# Tuning an antibody against a DUF7768 domain-containing protein

Our target was a DUF7768 domain-containing protein from Pseudomonadota, with this sequence: MLEEAEDRVARAAIEGRQMRAGGTVISCLPKPYHDSRKPLVILESPYGGNVARNTEYARACLLDCLRRGEAPIASHLLHTQVLDDMRPDERELGIEAGLAWYRVAEKCVVYEDFGMSRGMAEGTARARSYGVPVEYRRLEGWRVAA

The starting binder was an antibody Fv: VH: QVQLQESGPGLVKPSETLSLTCTVSGFSASSSNVHWVRQAPGKGLEWLGVIGPDGETNYNTPFTSRLTISVDTSKNQFSLKLSSVTAADTAVYYCARLEEGVLDHWGQGTLVTVSS VL: EIVLTQSPDFQSVTPKEKVTITCRASQSNYTALHWYQQKPDQSPKLLIKHATELESGIPSRFSGSGSGTDFTLTINSLEAEDAATYYCQQYFDGQSTFGQGTKLEIK

Modelled complex:
Amino acid sequence: MLEEAEDRVARAAIEGRQMRAGGTVISCLPKPYHDSRKPLVILESPYGGNVARNTEYARACLLDCLRRGEAPIASHLLHTQVLDDMRPDERELGIEAGLAWYRVAEKCVVYEDFGMSRGMAEGTARARSYGVPVEYRRLEGWRVAA
Amino acid sequence: QVQLQESGPGLVKPSETLSLTCTVSGFSASSSNVHWVRQAPGKGLEWLGVIGPDGETNYNTPFTSRLTISVDTSKNQFSLKLSSVTAADTAVYYCARLEEGVLDHWGQGTLVTVSS
Amino acid sequence: EIVLTQSPDFQSVTPKEKVTITCRASQSNYTALHWYQQKPDQSPKLLIKHATELESGIPSRFSGSGSGTDFTLTINSLEAEDAATYYCQQYFDGQSTFGQGTKLEIK
Repeated sequence: MLEEAEDRVARAAIEGRQMRAGGTVISCLPKPYHDSRKPLVILESPYGGNVARNTEYARACLLDCLRRGEAPIASHLLHTQVLDDMRPDERELGIEAGLAWYRVAEKCVVYEDFGMSRGMAEGTARARSYGVPVEYRRLEGWRVAA
Repeated sequence: QVQLQESGPGLVKPSETLSLTCTVSGFSASSSNVHWVRQAPGKGLEWLGVIGPDGETNYNTPFTSRLTISVDTSKNQFSLKLSSVTAADTAVYYCARLEEGVLDHWGQGTLVTVSS
Repeated sequence: EIVLTQSPDFQSVTPKEKVTITCRASQSNYTALHWYQQKPDQSPKLLIKHATELESGIPSRFSGSGSGTDFTLTINSLEAEDAATYYCQQYFDGQSTFGQGTKLEIK
């Protein structure tokens, strides 16, 4: 209860709105952070094009986020399991649902080993529009020759 | 601390292959995206291509048949080869590092003249 | 291919004046548009990244704005050392293009 209320007020403060639950405003009074709280991050990496390589890379990036003690969301690994990226309406639905997480994310983390894709540029632009800091990363050892 | 330096012959005969080396320091060639850009005298910047983390390359469309970009990670060096050159390939050639989606460090450039 | 069109191609300017250079993209770049300065016989130098972010070590008289297809580089209170050619650039999906350049000269 209290931890949930704290999280909702923190998001509302970032977005400039108050949280509601069943028509009642819930105050998320401060609870001291403890060392086990994981920052909410949105993971940006390529997906389209070479999907097999990009999926393998995205899974490695996800593991890197987890090993850093972060709470990552990789919507391009999640939404594409239930939406057909080749249908424009389903692609748009998945993209906008993924981008909506920037309302509450603490950080946008961009894995740049393969450069920037159009989707990554859209994600970082959305992060900047919400004042979410953008952090760039590379995976150590990813460019190991076959 | 991050430095890139282009080197190679300043004069190349028409129909031959232009060959350049970009030696880098302050970062590892095995973990970096490096771009090649050229500039004909008095003209603007023209992007040639990039080499990515696993040795994959992407070339500007007009150059796909003539351009080869490669890396030698043991020497911390990138290479550019442009075959079948003409006078139109006379330019200053730059290598540049991609970091945070931008070309943040550039070499000094090397002029290559294509002339008989 | 994304075409970047700069305006103007050339401008002769007086020190201390405000200068505005535009870059128009043929498709949306979101905020992935970057600005470089090139002085005669020198390599290009990064000025502005991601449309609005000033690169470290660049004077605060430079600023960038815009998103999507229309982007602007502004020099507030021009100094003589700002005489150079300015390029906008985009890079994503393994392809990059530069604008044709804008040359600034001091009157």

Let me show you the site, with residues numbered sequentially along each chain rather than by an antibody scheme. The heavy chain met the target's loop residues Glu112 to Phe114, along with Arg53, Tyr136 and Arg138. The light chain followed that loop from Gly115 onto a helix bearing Arg118, Ala121, Glu122, Ala125 and Arg128. From here on, binder residues are marked heavy-chain or light-chain.

Every structure and binding change was predicted by computer, not measured. Each mutant was built on the best design so far, the incumbent, and compared with it.

## 1. Light-chain Tyr30→Ile

We begin in CDR-L1, where this tyrosine lay against the target's Ala121, Glu122 and Ala125 and hydrogen-bonded to Glu122. With isoleucine there, the binder was predicted to bind less readily, and the starting design stayed. The mutant could not be placed reliably, but perhaps a small branched side chain covered the helix less well.

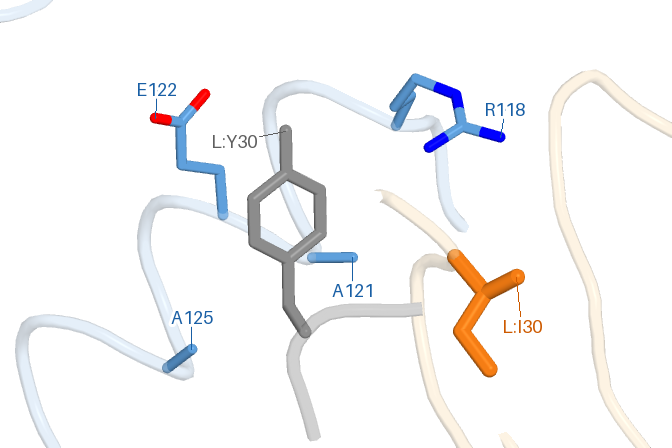
Light-chain Tyr30→Ile is laid onto the incumbent's pose, with the old side chain gray, the new one orange, and target Arg118, Ala121, Glu122 and Ala125 blue. Only one of the repeated predictions is pictured each time, with dashes for its possible hydrogen bonds; only those that persist from model to model count as bonds in the text.

## 2. Heavy-chain Ser32→Trp

This CDR-H1 serine only grazed the target's Arg138. With tryptophan, predicted affinity went down, so serine stayed. No trustworthy arrangement of the complex emerged, and crowding by the large ring was only a guess.

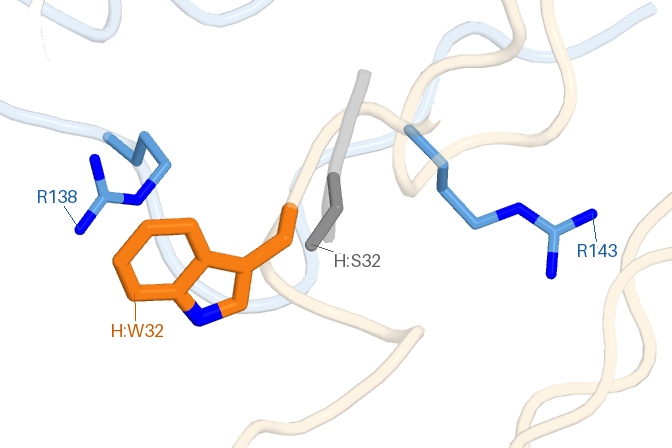
Heavy-chain Ser32→Trp is shown with target Arg138 and Arg143.

## 3. Light-chain Tyr30→His

Next, histidine replaced the tyrosine that lay along the target's helix and bonded to Glu122. Carrying this mutation, the binder was impaired in predicted binding, and the incumbent held. Its contacts were uncertain, though the result suggested that a smaller, polar ring could not stand in for tyrosine.

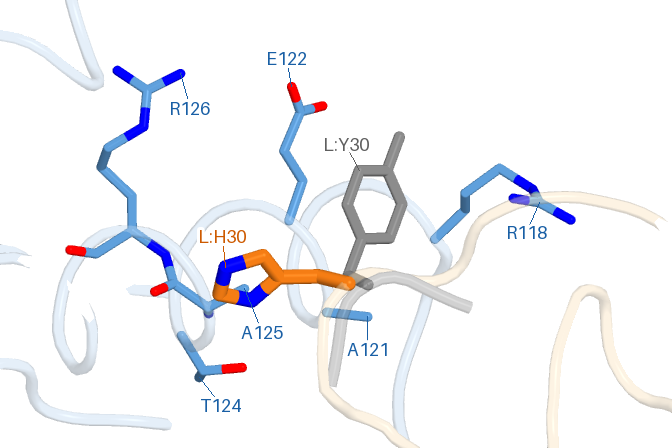
Light-chain Tyr30→His is laid onto the incumbent's pose, near target Ala121, Glu122 and Ala125.

## 4. Heavy-chain Asn33→Tyr

In CDR-H1, this asparagine hydrogen-bonded to the backbone of target Asp113. After the mutation, the modelled interface was plausibly less stable, and asparagine remained. There was no dependable structure to inspect, but a much longer side chain would probably struggle to keep that bond.

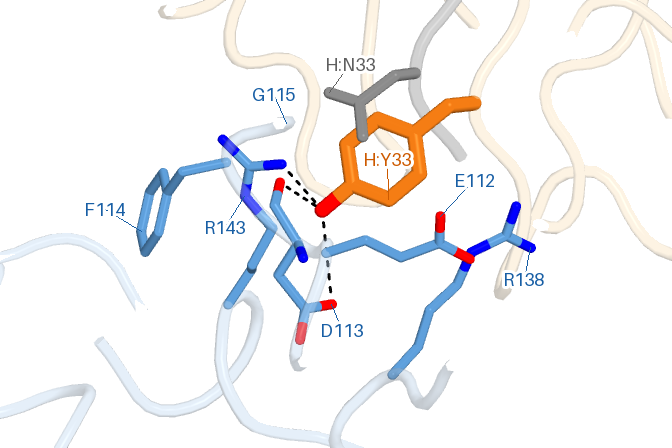
Heavy-chain Asn33→Tyr appears beside target Glu112, Asp113, Phe114 and Gly115.

## 5. Heavy-chain Leu98→Tyr

Now to CDR-H3, where this leucine used its backbone to hydrogen-bond with target Arg138. With tyrosine, the binder was predicted to bind more readily, and it became the incumbent. The backbone bond was gone, and the new residue rested against target Glu112. The broad ring probably supplied a contact surface that leucine had lacked.

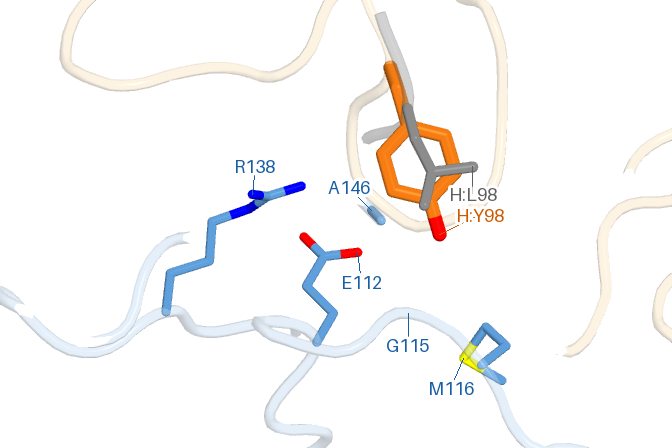
Heavy-chain Leu98→Tyr is shown among target Glu112, Gly115, Met116 and Arg138.

## 6. Heavy-chain Asp54→Arg

In the new incumbent, this CDR-H2 aspartate leaned on target Arg143. When its charge was reversed, predicted affinity fell, and the mutation was dropped. Yet the arginine formed a salt bridge with target Asp113, touched Trp142 and hydrogen-bonded to the backbones of Leu139 and Trp142. Heavy-chain Glu56 also reached target Phe114. None of these attractive contacts explained the loss.

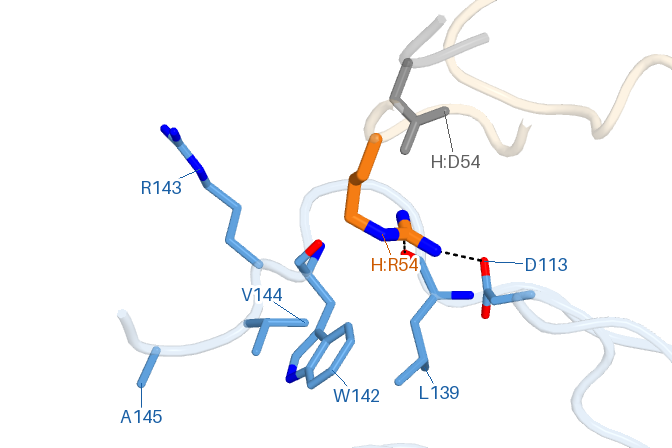
Heavy-chain Asp54→Arg appears with target Asp113, Leu139, Trp142 and Arg143.

## 7. Heavy-chain Pro53→Val

The proline next door also rested on target Arg143. Carrying valine, the binder was essentially unchanged in predicted binding, so the incumbent stayed. The valine sat against target Asp113 instead, apparently trading one modest contact for another.

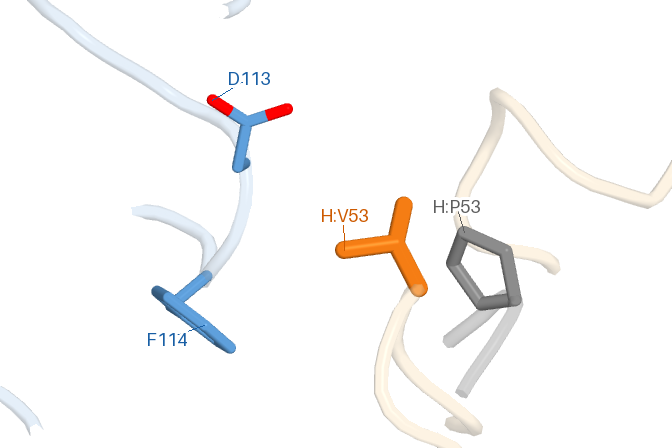
Heavy-chain Pro53→Val is shown near target Asp113 and Phe114, with the earlier binder laid onto the mutant's pose.

## 8. Heavy-chain Glu99→Asp

This CDR-H3 glutamate sat near the like charge of target Glu112, and in the incumbent it lacked its original salt bridge to target Arg138. After the mutation, the modelled interface was plausibly more stable, and this mutant took over. Aspartate was still near Glu112, but it made the bridge to Arg138. Being one carbon shorter probably placed its carboxylate better.

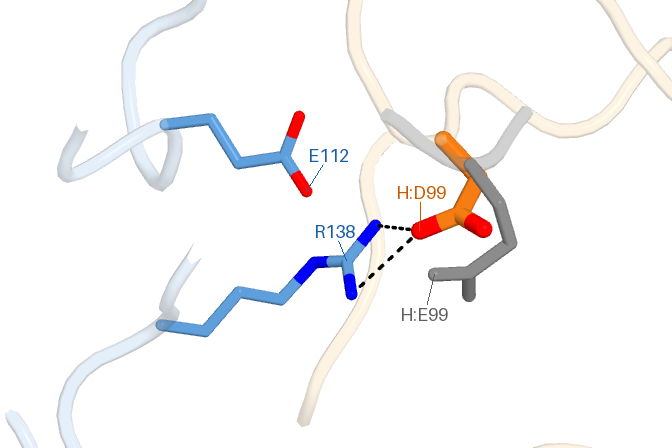
Heavy-chain Glu99→Asp is drawn with target Glu112 and Arg138.

## 9. Light-chain Phe92→Trp

In CDR-L3, this phenylalanine contacted the target's Met116, Ser117, Arg118 and Ala121, where loop turned into helix. With tryptophan, the binder was predicted to bind far less readily, and the incumbent held. The mutant's placement was uncertain, but the double ring may have been too large for that corner.

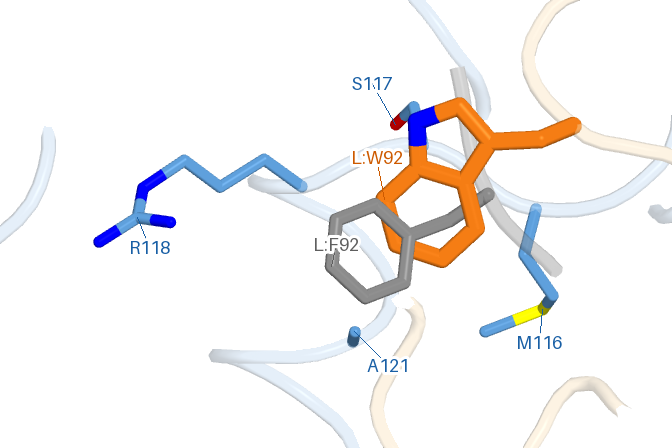
Light-chain Phe92→Trp appears beside target Met116, Ser117, Arg118 and Ala121.

## 10. Heavy-chain Asp99→Ile

Here isoleucine replaced the aspartate that sat near target Glu112 and paired with Arg138. Predicted affinity dropped sharply, so aspartate stayed. Isoleucine scarcely reached Arg138. Light-chain Tyr30 lost its bond to target Glu122 and light-chain Asp93 its packing against target Arg118, although light-chain His50 gained packing against target Tyr136. The salt bridge seemed worth much more than relief from a neighboring negative charge.

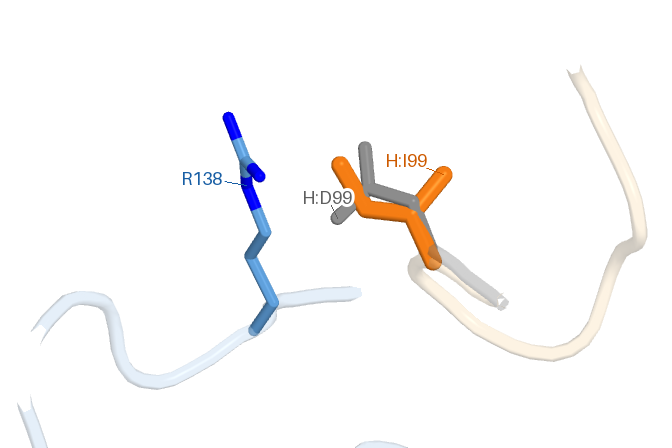
Heavy-chain Asp99→Ile is shown with target Arg138, with the earlier binder laid onto the mutant's pose.

## 11. Light-chain Phe92→Ile

Back in CDR-L3, isoleucine replaced the phenylalanine spanning target Met116, Ser117, Arg118 and Ala121. Carrying it, the binder was greatly improved in predicted binding and became the incumbent. Notice that isoleucine itself touched only Arg118. Elsewhere, light-chain Thr31 gained a hydrogen bond to target Arg128, and light-chain His50 settled against target Tyr136. Taken with the tryptophan result, this suggested that less bulk here let the light chain seat better.

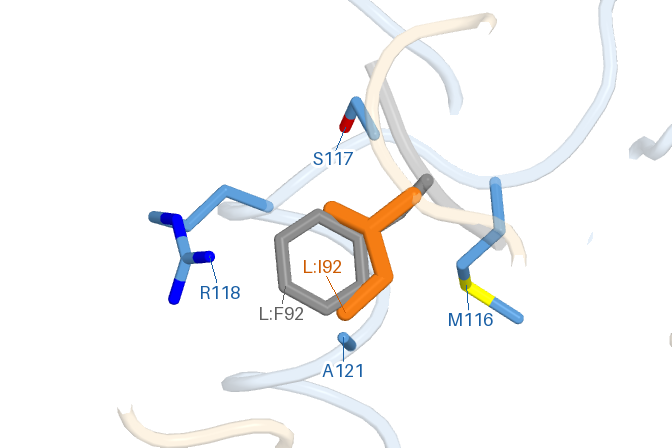
Light-chain Phe92→Ile is drawn with target Met116, Ser117, Arg118 and Ala121.

## 12. Light-chain Tyr30→Gln

By now this tyrosine had no hydrogen bond to target Glu122, though it still covered Ala121, Glu122 and Ala125. With glutamine, the modelled interface was plausibly less stable, and tyrosine remained. Glutamine reached the same residues, but light-chain His50 lost its packing against target Tyr136. As with isoleucine and histidine, the missing ingredient was probably tyrosine's broad face.

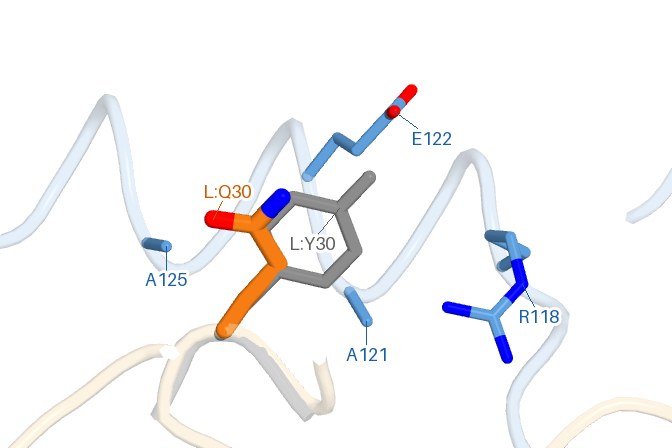
Light-chain Tyr30→Gln appears with target Arg118, Ala121, Glu122 and Ala125.

## 13. Light-chain His50→Gln

This CDR-L2 histidine lay against target Arg128 and Tyr136 and hydrogen-bonded to the latter. With glutamine, the binder was expected to bind less readily, so histidine stayed. Only the Arg128 contact survived, suggesting that the ring mattered for offering Tyr136 both a flat surface and a well-placed polar atom.

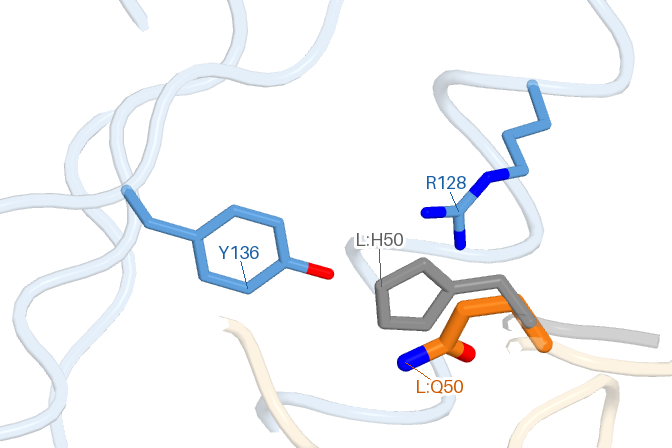
Light-chain His50→Gln is shown beside target Arg128 and Tyr136.

## 14. Light-chain Asp93→Phe

This CDR-L3 aspartate made a backbone-to-backbone hydrogen bond with target Met116, nestled against Ser117 and Arg118, and bonded to the Arg118 backbone. With phenylalanine, predicted affinity fell steeply, and the incumbent held. The complex could not be modelled with confidence. Aspartate often caps exposed backbone amides at the start of a helix, and phenylalanine may have removed such an anchor.

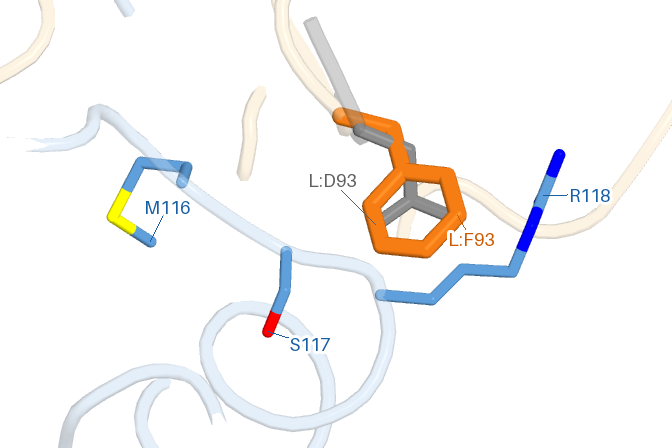
Light-chain Asp93→Phe is drawn with target Met116, Ser117 and Arg118.

## 15. Heavy-chain Glu100→Val

This CDR-H3 glutamate lay against target Tyr136 while its backbone bonded to target Glu112. Carrying valine, the binder was severely impaired in predicted binding, so glutamate stayed. Valine kept the Tyr136 contact but lost the backbone bond. Heavy-chain Ser31 also lost its bond to target Arg138, and light-chain His50 its contact with target Arg128.

In return, heavy-chain Tyr98 bonded to target Glu112, heavy-chain Asp99 escaped that residue's charge, and light-chain Thr31 pressed against target Arg128. Valine branches close to the backbone, and it may have reshaped the loop at a cost these gains could not cover.

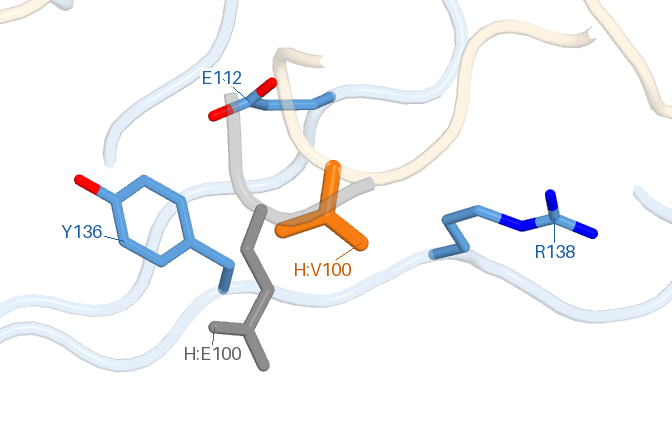
Heavy-chain Glu100→Val appears among target Glu112, Tyr136 and Arg138.

## 16. Heavy-chain Ser31→Ala

This CDR-H1 serine hydrogen-bonded to target Arg138 through its backbone. After the mutation, the modelled interface was plausibly as stable as before, and the incumbent was retained. Alanine made the same bond, so the hydroxyl probably contributed little.

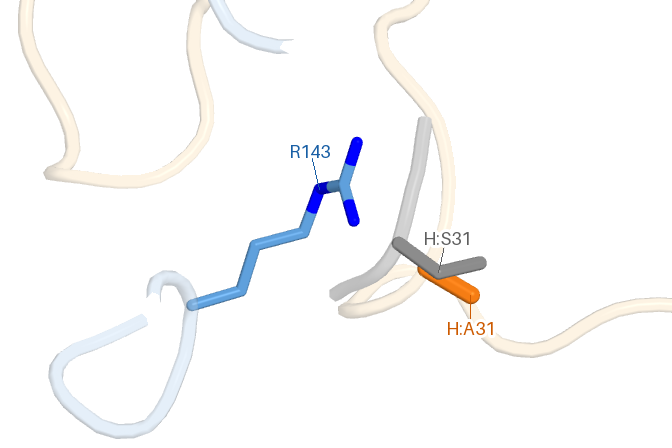
Heavy-chain Ser31→Ala is shown with target Arg143.

## 17. Light-chain Gly94→Trp

This CDR-L3 glycine just brushed target Met116. With tryptophan, the binder was predicted to bind less readily, and glycine stayed. Tryptophan lay against target Phe114 and bonded to its backbone, while light-chain Ile92 reached target Ala121. However, light-chain His50 lost its packing against target Tyr136, so the local gains may have come at the expense of the wider fit.

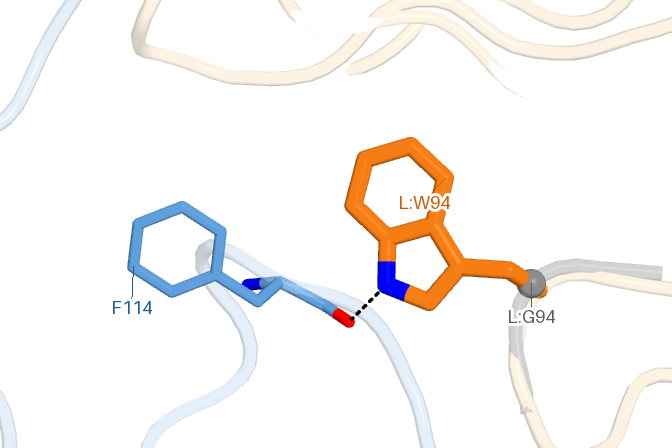
Light-chain Gly94→Trp is drawn beside target Phe114.

## What this target wanted

The best design carried heavy-chain Leu98→Tyr, heavy-chain Glu99→Asp and light-chain Phe92→Ile. It was predicted to bind far better than the start, with a confidently modelled interface.

Here was its sequence: VH: QVQLQESGPGLVKPSETLSLTCTVSGFSASSSNVHWVRQAPGKGLEWLGVIGPDGETNYNTPFTSRLTISVDTSKNQFSLKLSSVTAADTAVYYCARYDEGVLDHWGQGTLVTVSS VL: EIVLTQSPDFQSVTPKEKVTITCRASQSNYTALHWYQQKPDQSPKLLIKHATELESGIPSRFSGSGSGTDFTLTINSLEAEDAATYYCQQYIDGQSTFGQGTKLEIK

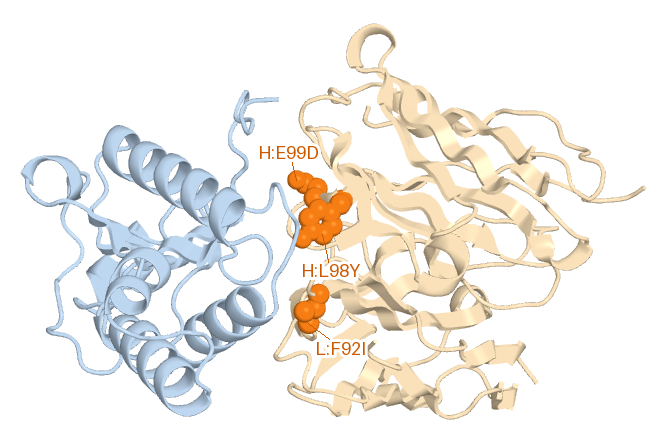
The whole final complex shows the target in pale blue, the binder in pale orange, and the side chains that differ from the start as orange spheres.

So what should you take away? On the heavy chain, the predictions favored a CDR-H3 fitted to target Glu112, Tyr136 and Arg138. That meant an aromatic ring at 98, a short acid at 99 for the salt bridge, and glutamate at 100 with its backbone bond intact. In CDR-H1, they favored a small polar asparagine at 33. Heavy-chain positions 31 and 53 tolerated the modest changes tried.

On the light chain, they favored tyrosine at 30 across the target's helix, histidine at 50 against target Arg128 and Tyr136, a compact hydrophobic residue at 92, and aspartate at 93 holding the target's backbone.

The predictions argued against removing the acids at heavy-chain 99 and 100 or light-chain 93, against arginine at heavy-chain 54, and against large rings at heavy-chain 32 and 33 or light-chain 92 and 94. Above all, they favored side chains that suited the whole interface, even when those side chains touched less of the target themselves.